The target is a NifU family protein from Cryobacterium, possibly a single domain of it: MIPLHPEAVHDRPEALRWAMPPGSLGFTGAVRSAPGDLGRLLDTGVLTGLTVGAGSVTTCLSATCSWSSEGAAVRSALHAALENPAEWVPAVAGTPGTRDADLAVAARTVLSGRVGDFIRSHGGVVELVSAHDEVVTVRLTGSCSGCPAVGFTLHARVERALRDLHPGLRSLVAV

The starting design is a 63-residue minibinder: SKRERRKLMRELVFTLALLMKEKGLTEEQLRKKVRFTAETLMGDDSDEVVEEMFQKVMEKIAQ

Co-folded model of the target and the binder:
Amino acid sequence: MIPLHPEAVHDRPEALRWAMPPGSLGFTGAVRSAPGDLGRLLDTGVLTGLTVGAGSVTTCLSATCSWSSEGAAVRSALHAALENPAEWVPAVAGTPGTRDADLAVAARTVLSGRVGDFIRSHGGVVELVSAHDEVVTVRLTGSCSGCPAVGFTLHARVERALRDLHPGLRSLVAV
Amino acid sequence: SKRERRKLMRELVFTLALLMKEKGLTEEQLRKKVRFTAETLMGDDSDEVVEEMFQKVMEKIAQ
Repeated sequence: MIPLHPEAVHDRPEALRWAMPPGSLGFTGAVRSAPGDLGRLLDTGVLTGLTVGAGSVTTCLSATCSWSSEGAAVRSALHAALENPAEWVPAVAGTPGTRDADLAVAARTVLSGRVGDFIRSHGGVVELVSAHDEVVTVRLTGSCSGCPAVGFTLHARVERALRDLHPGLRSLVAV
Repeated sequence: SKRERRKLMRELVFTLALLMKEKGLTEEQLRKKVRFTAETLMGDDSDEVVEEMFQKVMEKIAQ
């Protein structure tokens, strides 16, 4: 069993970095797909991001989930996936499937970061609905959802942050 | 289940004992890691669970 040591990520409570022996995977960078239950956690949106570093893997949870409820399952899924390192598929910029994965990572980063924090501090809730073909769709709800001026401002902040991370973004749609 | 929880405790204790042997954490550092691990991976950071896990790590290191 490969030892996995969870570590908090500074100012990112949604993320855990799992320290592990270097060289457990044959690449570094964002992950498009993973084997087994880890892949299912990505596909269902329980995990919003999965990134391989030198000697670590970083997992990001959805804002609707908590580590106290999901941590054991994520750990077990990660252990199982590491038994099949060749089945991990890294994200590769420039392909349609890889660009959708990169777009989704950028969107999750923005919604879990400072712009997302701003939204939540004002009583709003923001969720990623889809990231496809350079279009990101989000749902804005909560205490500010009924005010067009606030919605327009939040839309503009999210779109700017997304475009900074992913210049190929065509549009941001709020539903 | 109680069986799954006992298995998880054993695995986490093993992993933390390896970390201690590799890095030589102080008792304070280990207690912080144990509390974090209990909270994030067992969903229970009560003092009772934290102390149980801590003592089991110390016993494992002594073997």

The site on the target combines helical residues (Trp67, Ser68, Gly71, Ala72, Arg75), strand residues (His5, Pro6, Glu7, Leu16, Trp18) and loop residues (Met1, Pro3, Leu4, Ala8). The binder starts out meeting it with two helices. From the first, Glu11, Leu12, Phe14, Thr15 and Leu19 cover the target's N-terminal stretch and Arg75. From the second, Phe36, Thr40 and Leu41 lie against a largely nonpolar surface that includes the target's Pro6, Leu16, Trp18 and Trp67.

All structures and effects on binding described here are computed, not measured in a laboratory. Each candidate makes one replacement in the best design so far, initially the starting design, and is compared with it.

After Glu11Ile, the binder is predicted to bind more loosely. Glu11, in the first helix, rests against the target's Met1 and forms a salt bridge with its Arg75. Isoleucine has no charge to offer the arginine, which may account for the decline, although the candidate cannot be placed reliably enough to read its contacts. Glu11 stays.

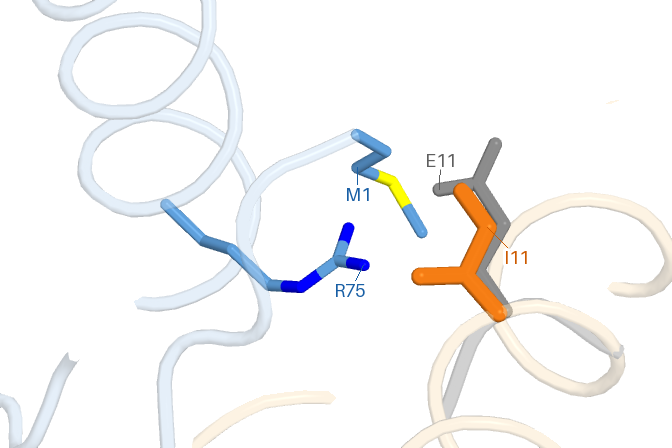
Glu11Ile laid onto the earlier design's pose near Met1 and Arg75, with the old side chain in gray, the new one in orange and target residues in blue. Each close-up shows one of several predicted models, with close polar atoms joined by dashes; the text follows the consensus of the predictions, so the two can differ.

Thr15Asp is expected to improve binding greatly. Thr15, one turn along from Glu11, lies against the target's Pro3 and His5. Aspartate keeps the Pro3 contact and trades the one with His5 for a salt bridge to Arg75. The gain probably comes from placing another negative charge beside this arginine, whose broad, positive tip can serve more than one partner. This candidate becomes the best design so far.

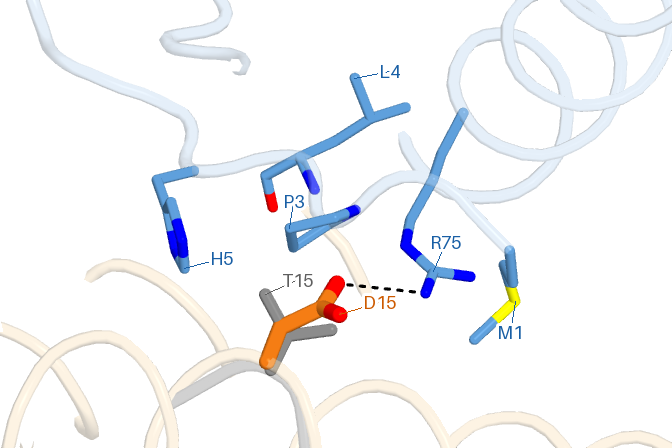
Thr15Asp with the target's Met1, Pro3, Leu4, His5 and Arg75.

The next replacement is Gly43Thr, and the predicted outcome is a steep decline in binding. Gly43 sits in the loop after the binder's second helix and only grazes the target's Ser68, as does threonine. Elsewhere, binder Lys33 gains a salt bridge to target Glu7, and binder Thr40 meets target Leu16, so the contacts do not explain the loss. The loop may need a backbone shape that glycine adopts more easily than other residues. Gly43 is kept.

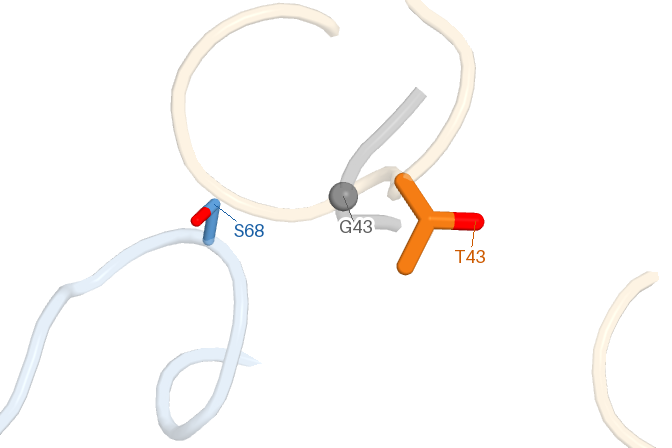
Gly43Thr beside the target's Ser68.

With Leu19Gln, the binder is predicted to bind far more loosely. Leu19, in the first helix, lies against the target's His5. Glutamine is similar in size but ends in a polar amide, and the model finds no dependable arrangement for this complex. A plausible reading is that the histidine ring is better covered by a nonpolar side chain here. Leu19 remains.

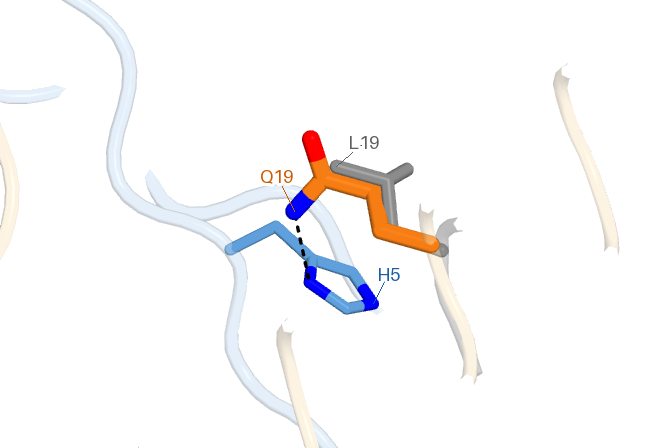
Leu19Gln and the target's His5.

Glu11Asp is expected to weaken binding. Aspartate keeps the negative charge but is one carbon shorter. It only brushes the target's Arg75, and both the salt bridge and the Met1 contact disappear. Charge alone seems insufficient at position 11, since the side chain also has to reach its partner. The replacement is dropped.

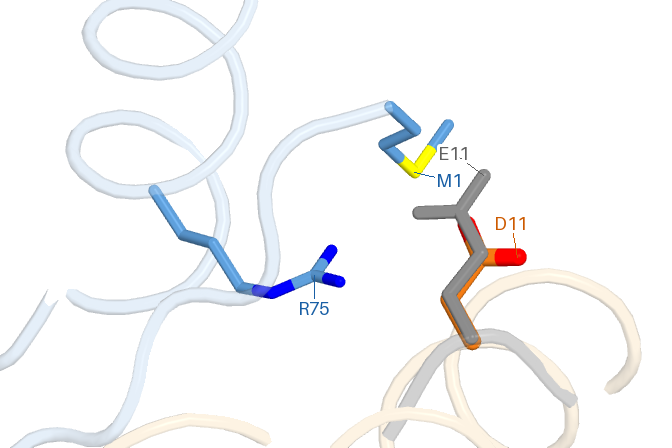
Glu11Asp with the target's Met1 and Arg75.

For Leu8Phe, the computed outcome is a large decline in binding. Leu8, early in the first helix, leans on the target's Arg75. Phenylalanine keeps that contact and adds Ala72, while binder Asp15 gains a backbone hydrogen bond with target His5 and binder Thr40 meets target Leu16. These added contacts do not account for a loss. Perhaps the larger, rigid ring disturbs the fit against the target's helix. Leu8 stays.

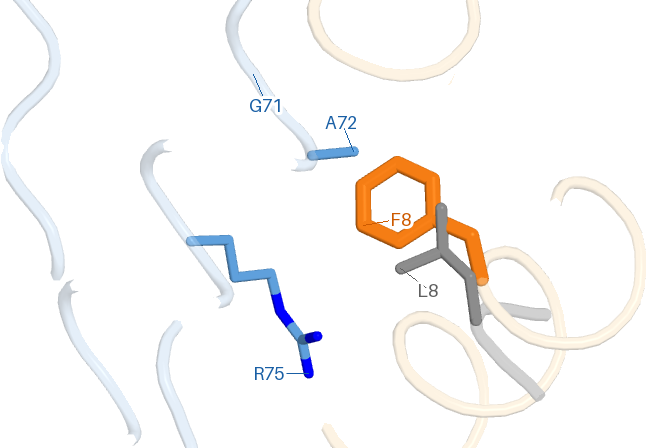
Leu8Phe with the target's Gly71, Ala72 and Arg75.

After Gly43Pro, the binder is predicted to bind much more weakly. The faint contact between this loop position and the target's Ser68 goes, and binder Thr40 again meets target Leu16. So small a change at the interface hardly explains the result. Proline and threonine both restrict the backbone, and their shared outcome supports the idea that the loop depends on glycine's freedom. Gly43 is retained.

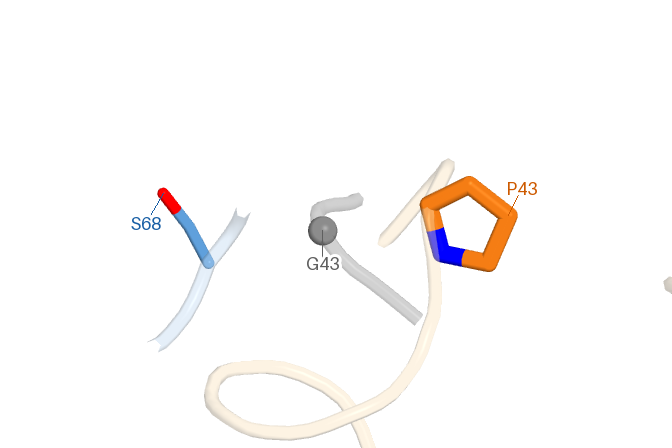
Gly43Pro near the target's Ser68.

Thr40Asn is expected to strengthen binding. Position 40, in the second helix, lies against the target's Trp67 both before and after. The new contact appears elsewhere, as a hydrogen bond from binder Lys33 to the backbone of target Pro6. Exchanging a side chain that branches next to the backbone for a flat amide may let the helix settle a little differently, though the contacts leave the cause open. The candidate is now the best design so far, carrying Asp15 and Asn40.

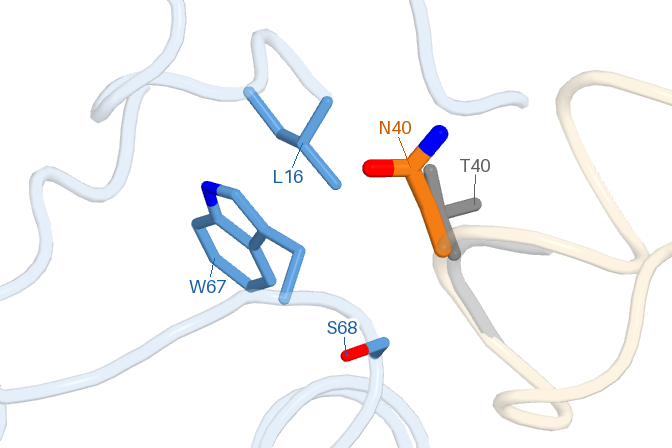
Thr40Asn with the target's Leu16, Trp67 and Ser68.

The replacement Glu11Arg brings a sharp predicted decline in binding. In place of the salt bridge and the Met1 contact, a positive charge now sits close to the target's positive Arg75. The hydrogen bond from binder Lys33 to target Pro6 is also lost. Turning attraction into repulsion probably explains why this costs more than removing or shortening the acid. Glu11 stays.

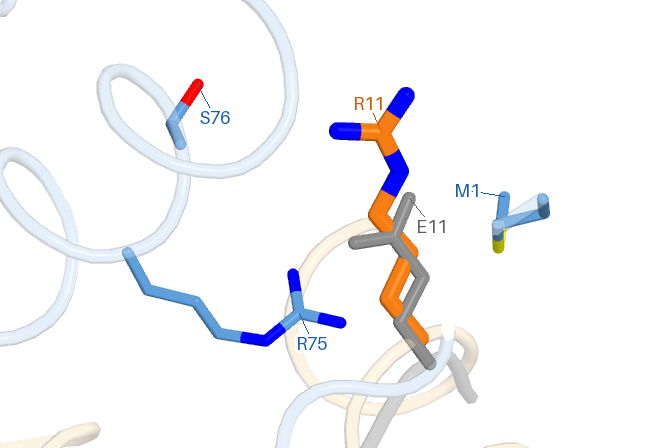
Glu11Arg with the target's Met1, Arg75 and Ser76.

With Glu39Leu, the binder is predicted to bind about as before. Glu39, in the second helix, makes only glancing contact with the target's Ser68, and leucine does the same. Swapping a charge for a hydrocarbon with so little effect suggests that this position lies at the rim of the interface. The replacement is not carried forward.

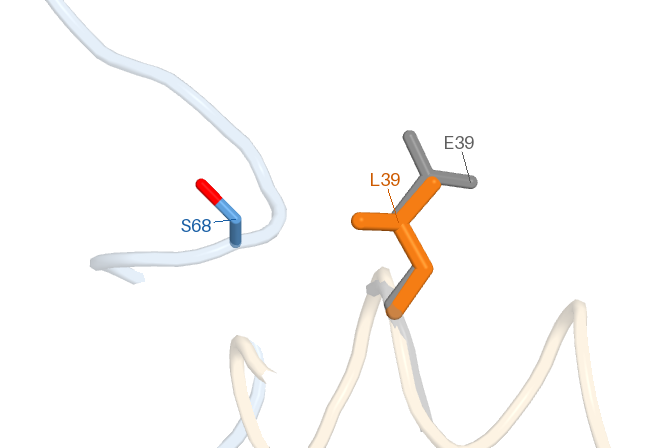
Glu39Leu beside the target's Ser68.

Asp15Ser is expected to weaken binding greatly. Aspartate touches the target's Pro3 and pairs with Arg75, whereas serine only skims Leu4, His5 and Arg75. Binder Leu18 also loses its contact with target Pro3. Serine is small and polar but uncharged, like the original threonine, so the benefit of aspartate appears to rest on its charge. Asp15 is kept.

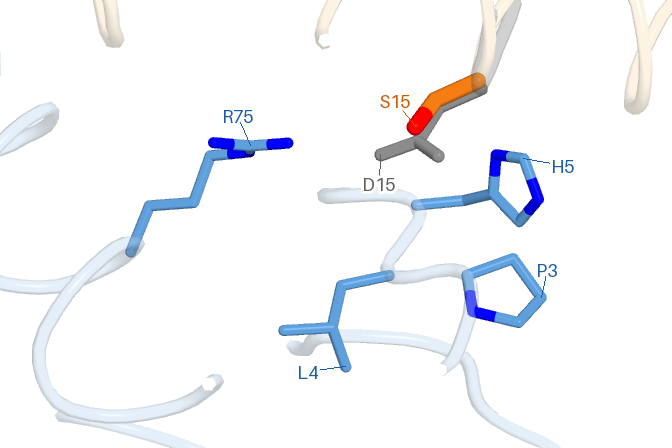
Asp15Ser with the target's Pro3, Leu4, His5 and Arg75.

Another candidate carries Asp15Leu, and the modelled outcome is a large decline in binding. Leucine branches much as aspartate does but cannot form the salt bridge to the target's Arg75. Its placement on the target is too uncertain to assign contacts. Taken with threonine and serine, it suggests that neither shape nor a hydroxyl substitutes for the acid. Asp15 remains.

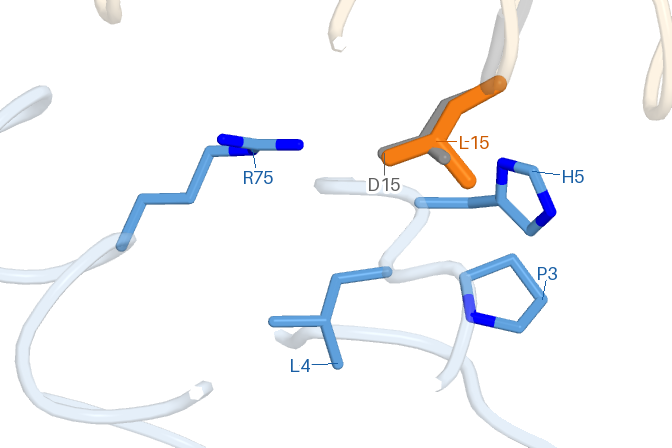
Asp15Leu laid onto the earlier design's pose, with the target's Pro3, Leu4, His5 and Arg75.

After Thr37Tyr, the binder is predicted to bind more tightly. Thr37, in the second helix, makes no consistent contact with the target. The longer tyrosine reaches across, lying against target Pro6 and forming a hydrogen bond with His5. Aromatic rings pair well with proline, and the hydroxyl offers a partner for histidine. These gains seem to outweigh the loss of the contact between binder Asp15 and target Pro3 and of the hydrogen bond between binder Lys33 and target Pro6. Tyr37 joins Asp15 and Asn40 in the best design so far.

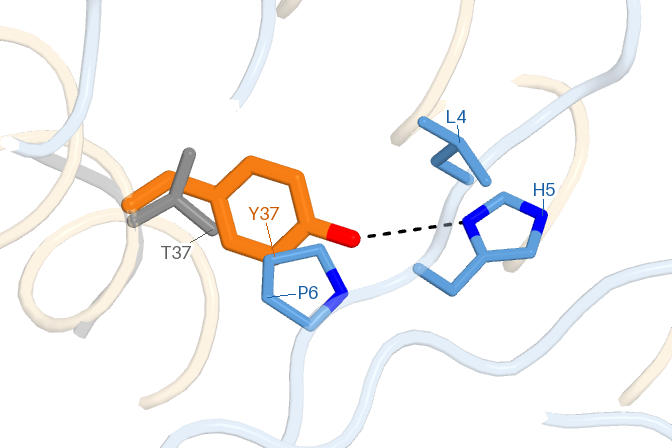
Thr37Tyr with the target's Leu4, His5 and Pro6.

Glu11Leu is expected to weaken binding. Leucine gives up the salt bridge and the contact with target Met1, and only grazes Arg75. Binder Asp15 regains its contact with target Pro3 and adds a hydrogen bond to the backbone of Leu4, but this apparently does not make up for the missing charge pair. Glu11 stays.

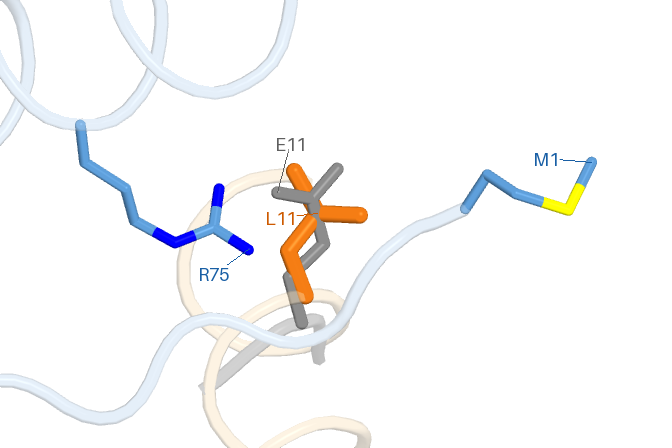
Glu11Leu with the target's Met1 and Arg75.

For Glu11Met, the predicted outcome is a decline in binding. Methionine is long and flexible enough to lie along the target's Arg75, and binder Asp15 again touches target Pro3, but the salt bridge and Met1 contact are gone. Methionine has the reach without the charge, and aspartate the charge without the reach, so position 11 seems to need both. The replacement is set aside.

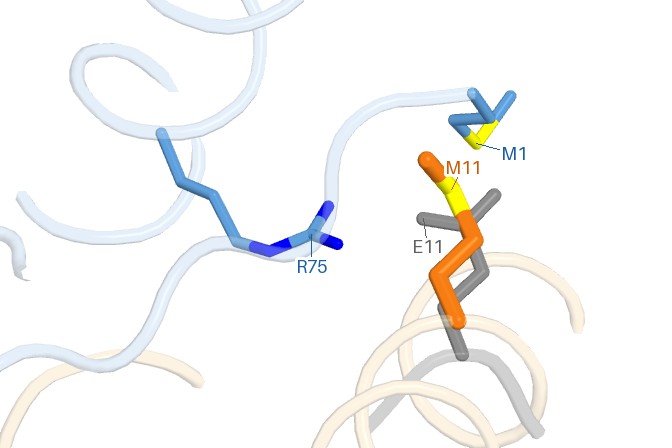
Glu11Met with the target's Met1 and Arg75.

With Val49Phe, the binder is predicted to bind much as it did. Position 49 is in the third helix, and neither side chain has a lasting contact with the target. Binder Leu8 picks up a contact with target Arg75, to no evident effect. The added bulk is probably too far from the interface to matter. Val49 is kept.

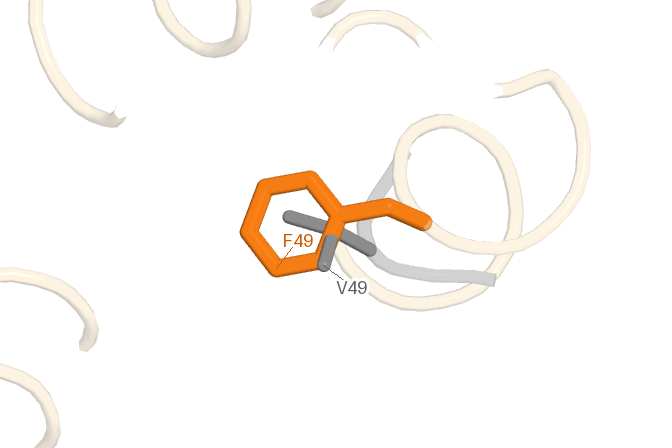
Val49Phe, with no target residue close enough to be drawn.

Leu18Asp is expected to leave binding about as it is. Leu18, in the first helix, only brushes the target's Pro3 and His5. Aspartate sits against both and forms a hydrogen bond with His5, and binder Asp15 regains target Pro3. However, binder Tyr37 loses its own hydrogen bond to His5, and binder Leu41 loses its contact with target Pro6. The histidine appears to exchange one partner for another, with no net gain. Leu18 stays.

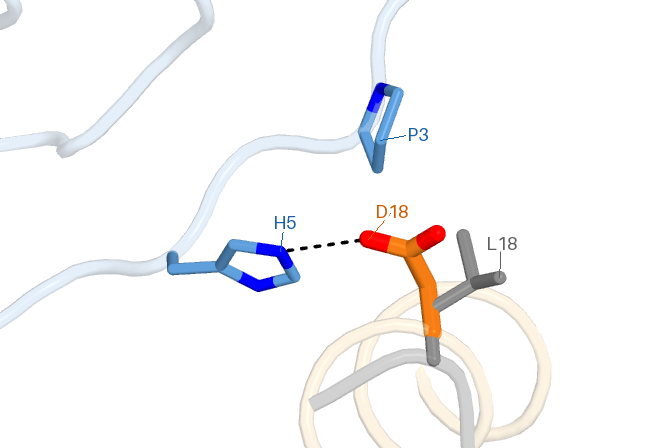
Leu18Asp with the target's Pro3 and His5.

The replacement Met42Phe gives a large computed decline in binding. Met42, at the end of the second helix, lightly touches the target's Ser68. Phenylalanine makes no regular contact with the target, while binder Phe14 gains one with target Met1. These shifts are too minor to explain the result. The rigid ring may fit poorly within the binder, next to the Gly43 loop. Met42 is retained.

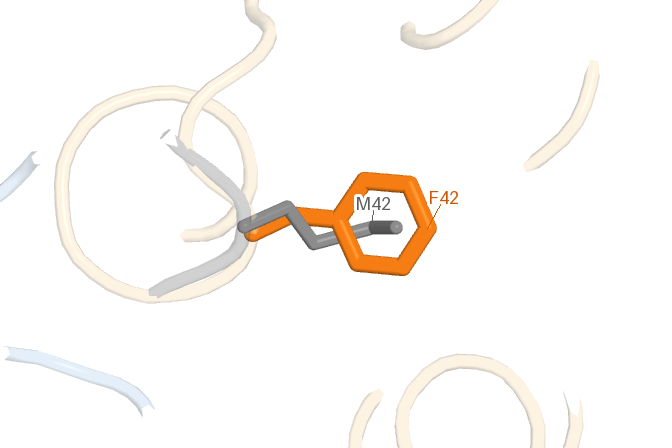
Met42Phe, with no target residue near enough to be drawn.

The best design overall carries Thr15Asp, Thr37Tyr and Thr40Asn. It is predicted to bind far better than the starting design, and its interface is modelled with confidence.

Its sequence is: SKRERRKLMRELVFDLALLMKEKGLTEEQLRKKVRFYAENLMGDDSDEVVEEMFQKVMEKIAQ

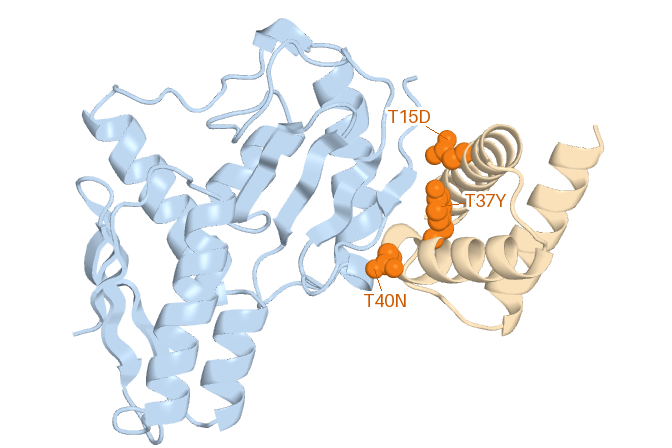
The whole final complex, with the target in pale blue, the binder in pale orange and the side chains that differ from the start as orange spheres.

The predictions favor a binder that meets the target's Arg75 with acidic side chains from its first helix. Position 11 does best with glutamate, which reaches the arginine and also touches target Met1. Position 15 does best with aspartate, the source of the largest predicted gain. Binder Leu12 lies against the same arginine, and Leu19 provides nonpolar cover for target His5.

On the second helix, the predictions favor tyrosine at 37, with its ring on target Pro6 and a hydrogen bond to His5, and asparagine over threonine at 40, against target Trp67. Binder Phe36 covers the target's Pro6, Glu7, Ala8 and Leu16, and binder Leu41 meets its Pro6, Trp18 and Gly71. These two and Leu12 are never varied, so the case for large nonpolar side chains there rests on their modelled contacts alone.

The predictions disfavor a neutral side chain at 11 or 15, a shorter acid or especially a positive charge at 11, glutamine at 19, phenylalanine at 8 or 42, and threonine or proline in place of Gly43. Positions 18, 39 and 49 tolerate the replacements tried but gain nothing from them. Added contacts do not by themselves bring better predicted binding, particularly when they displace ones the binder already makes.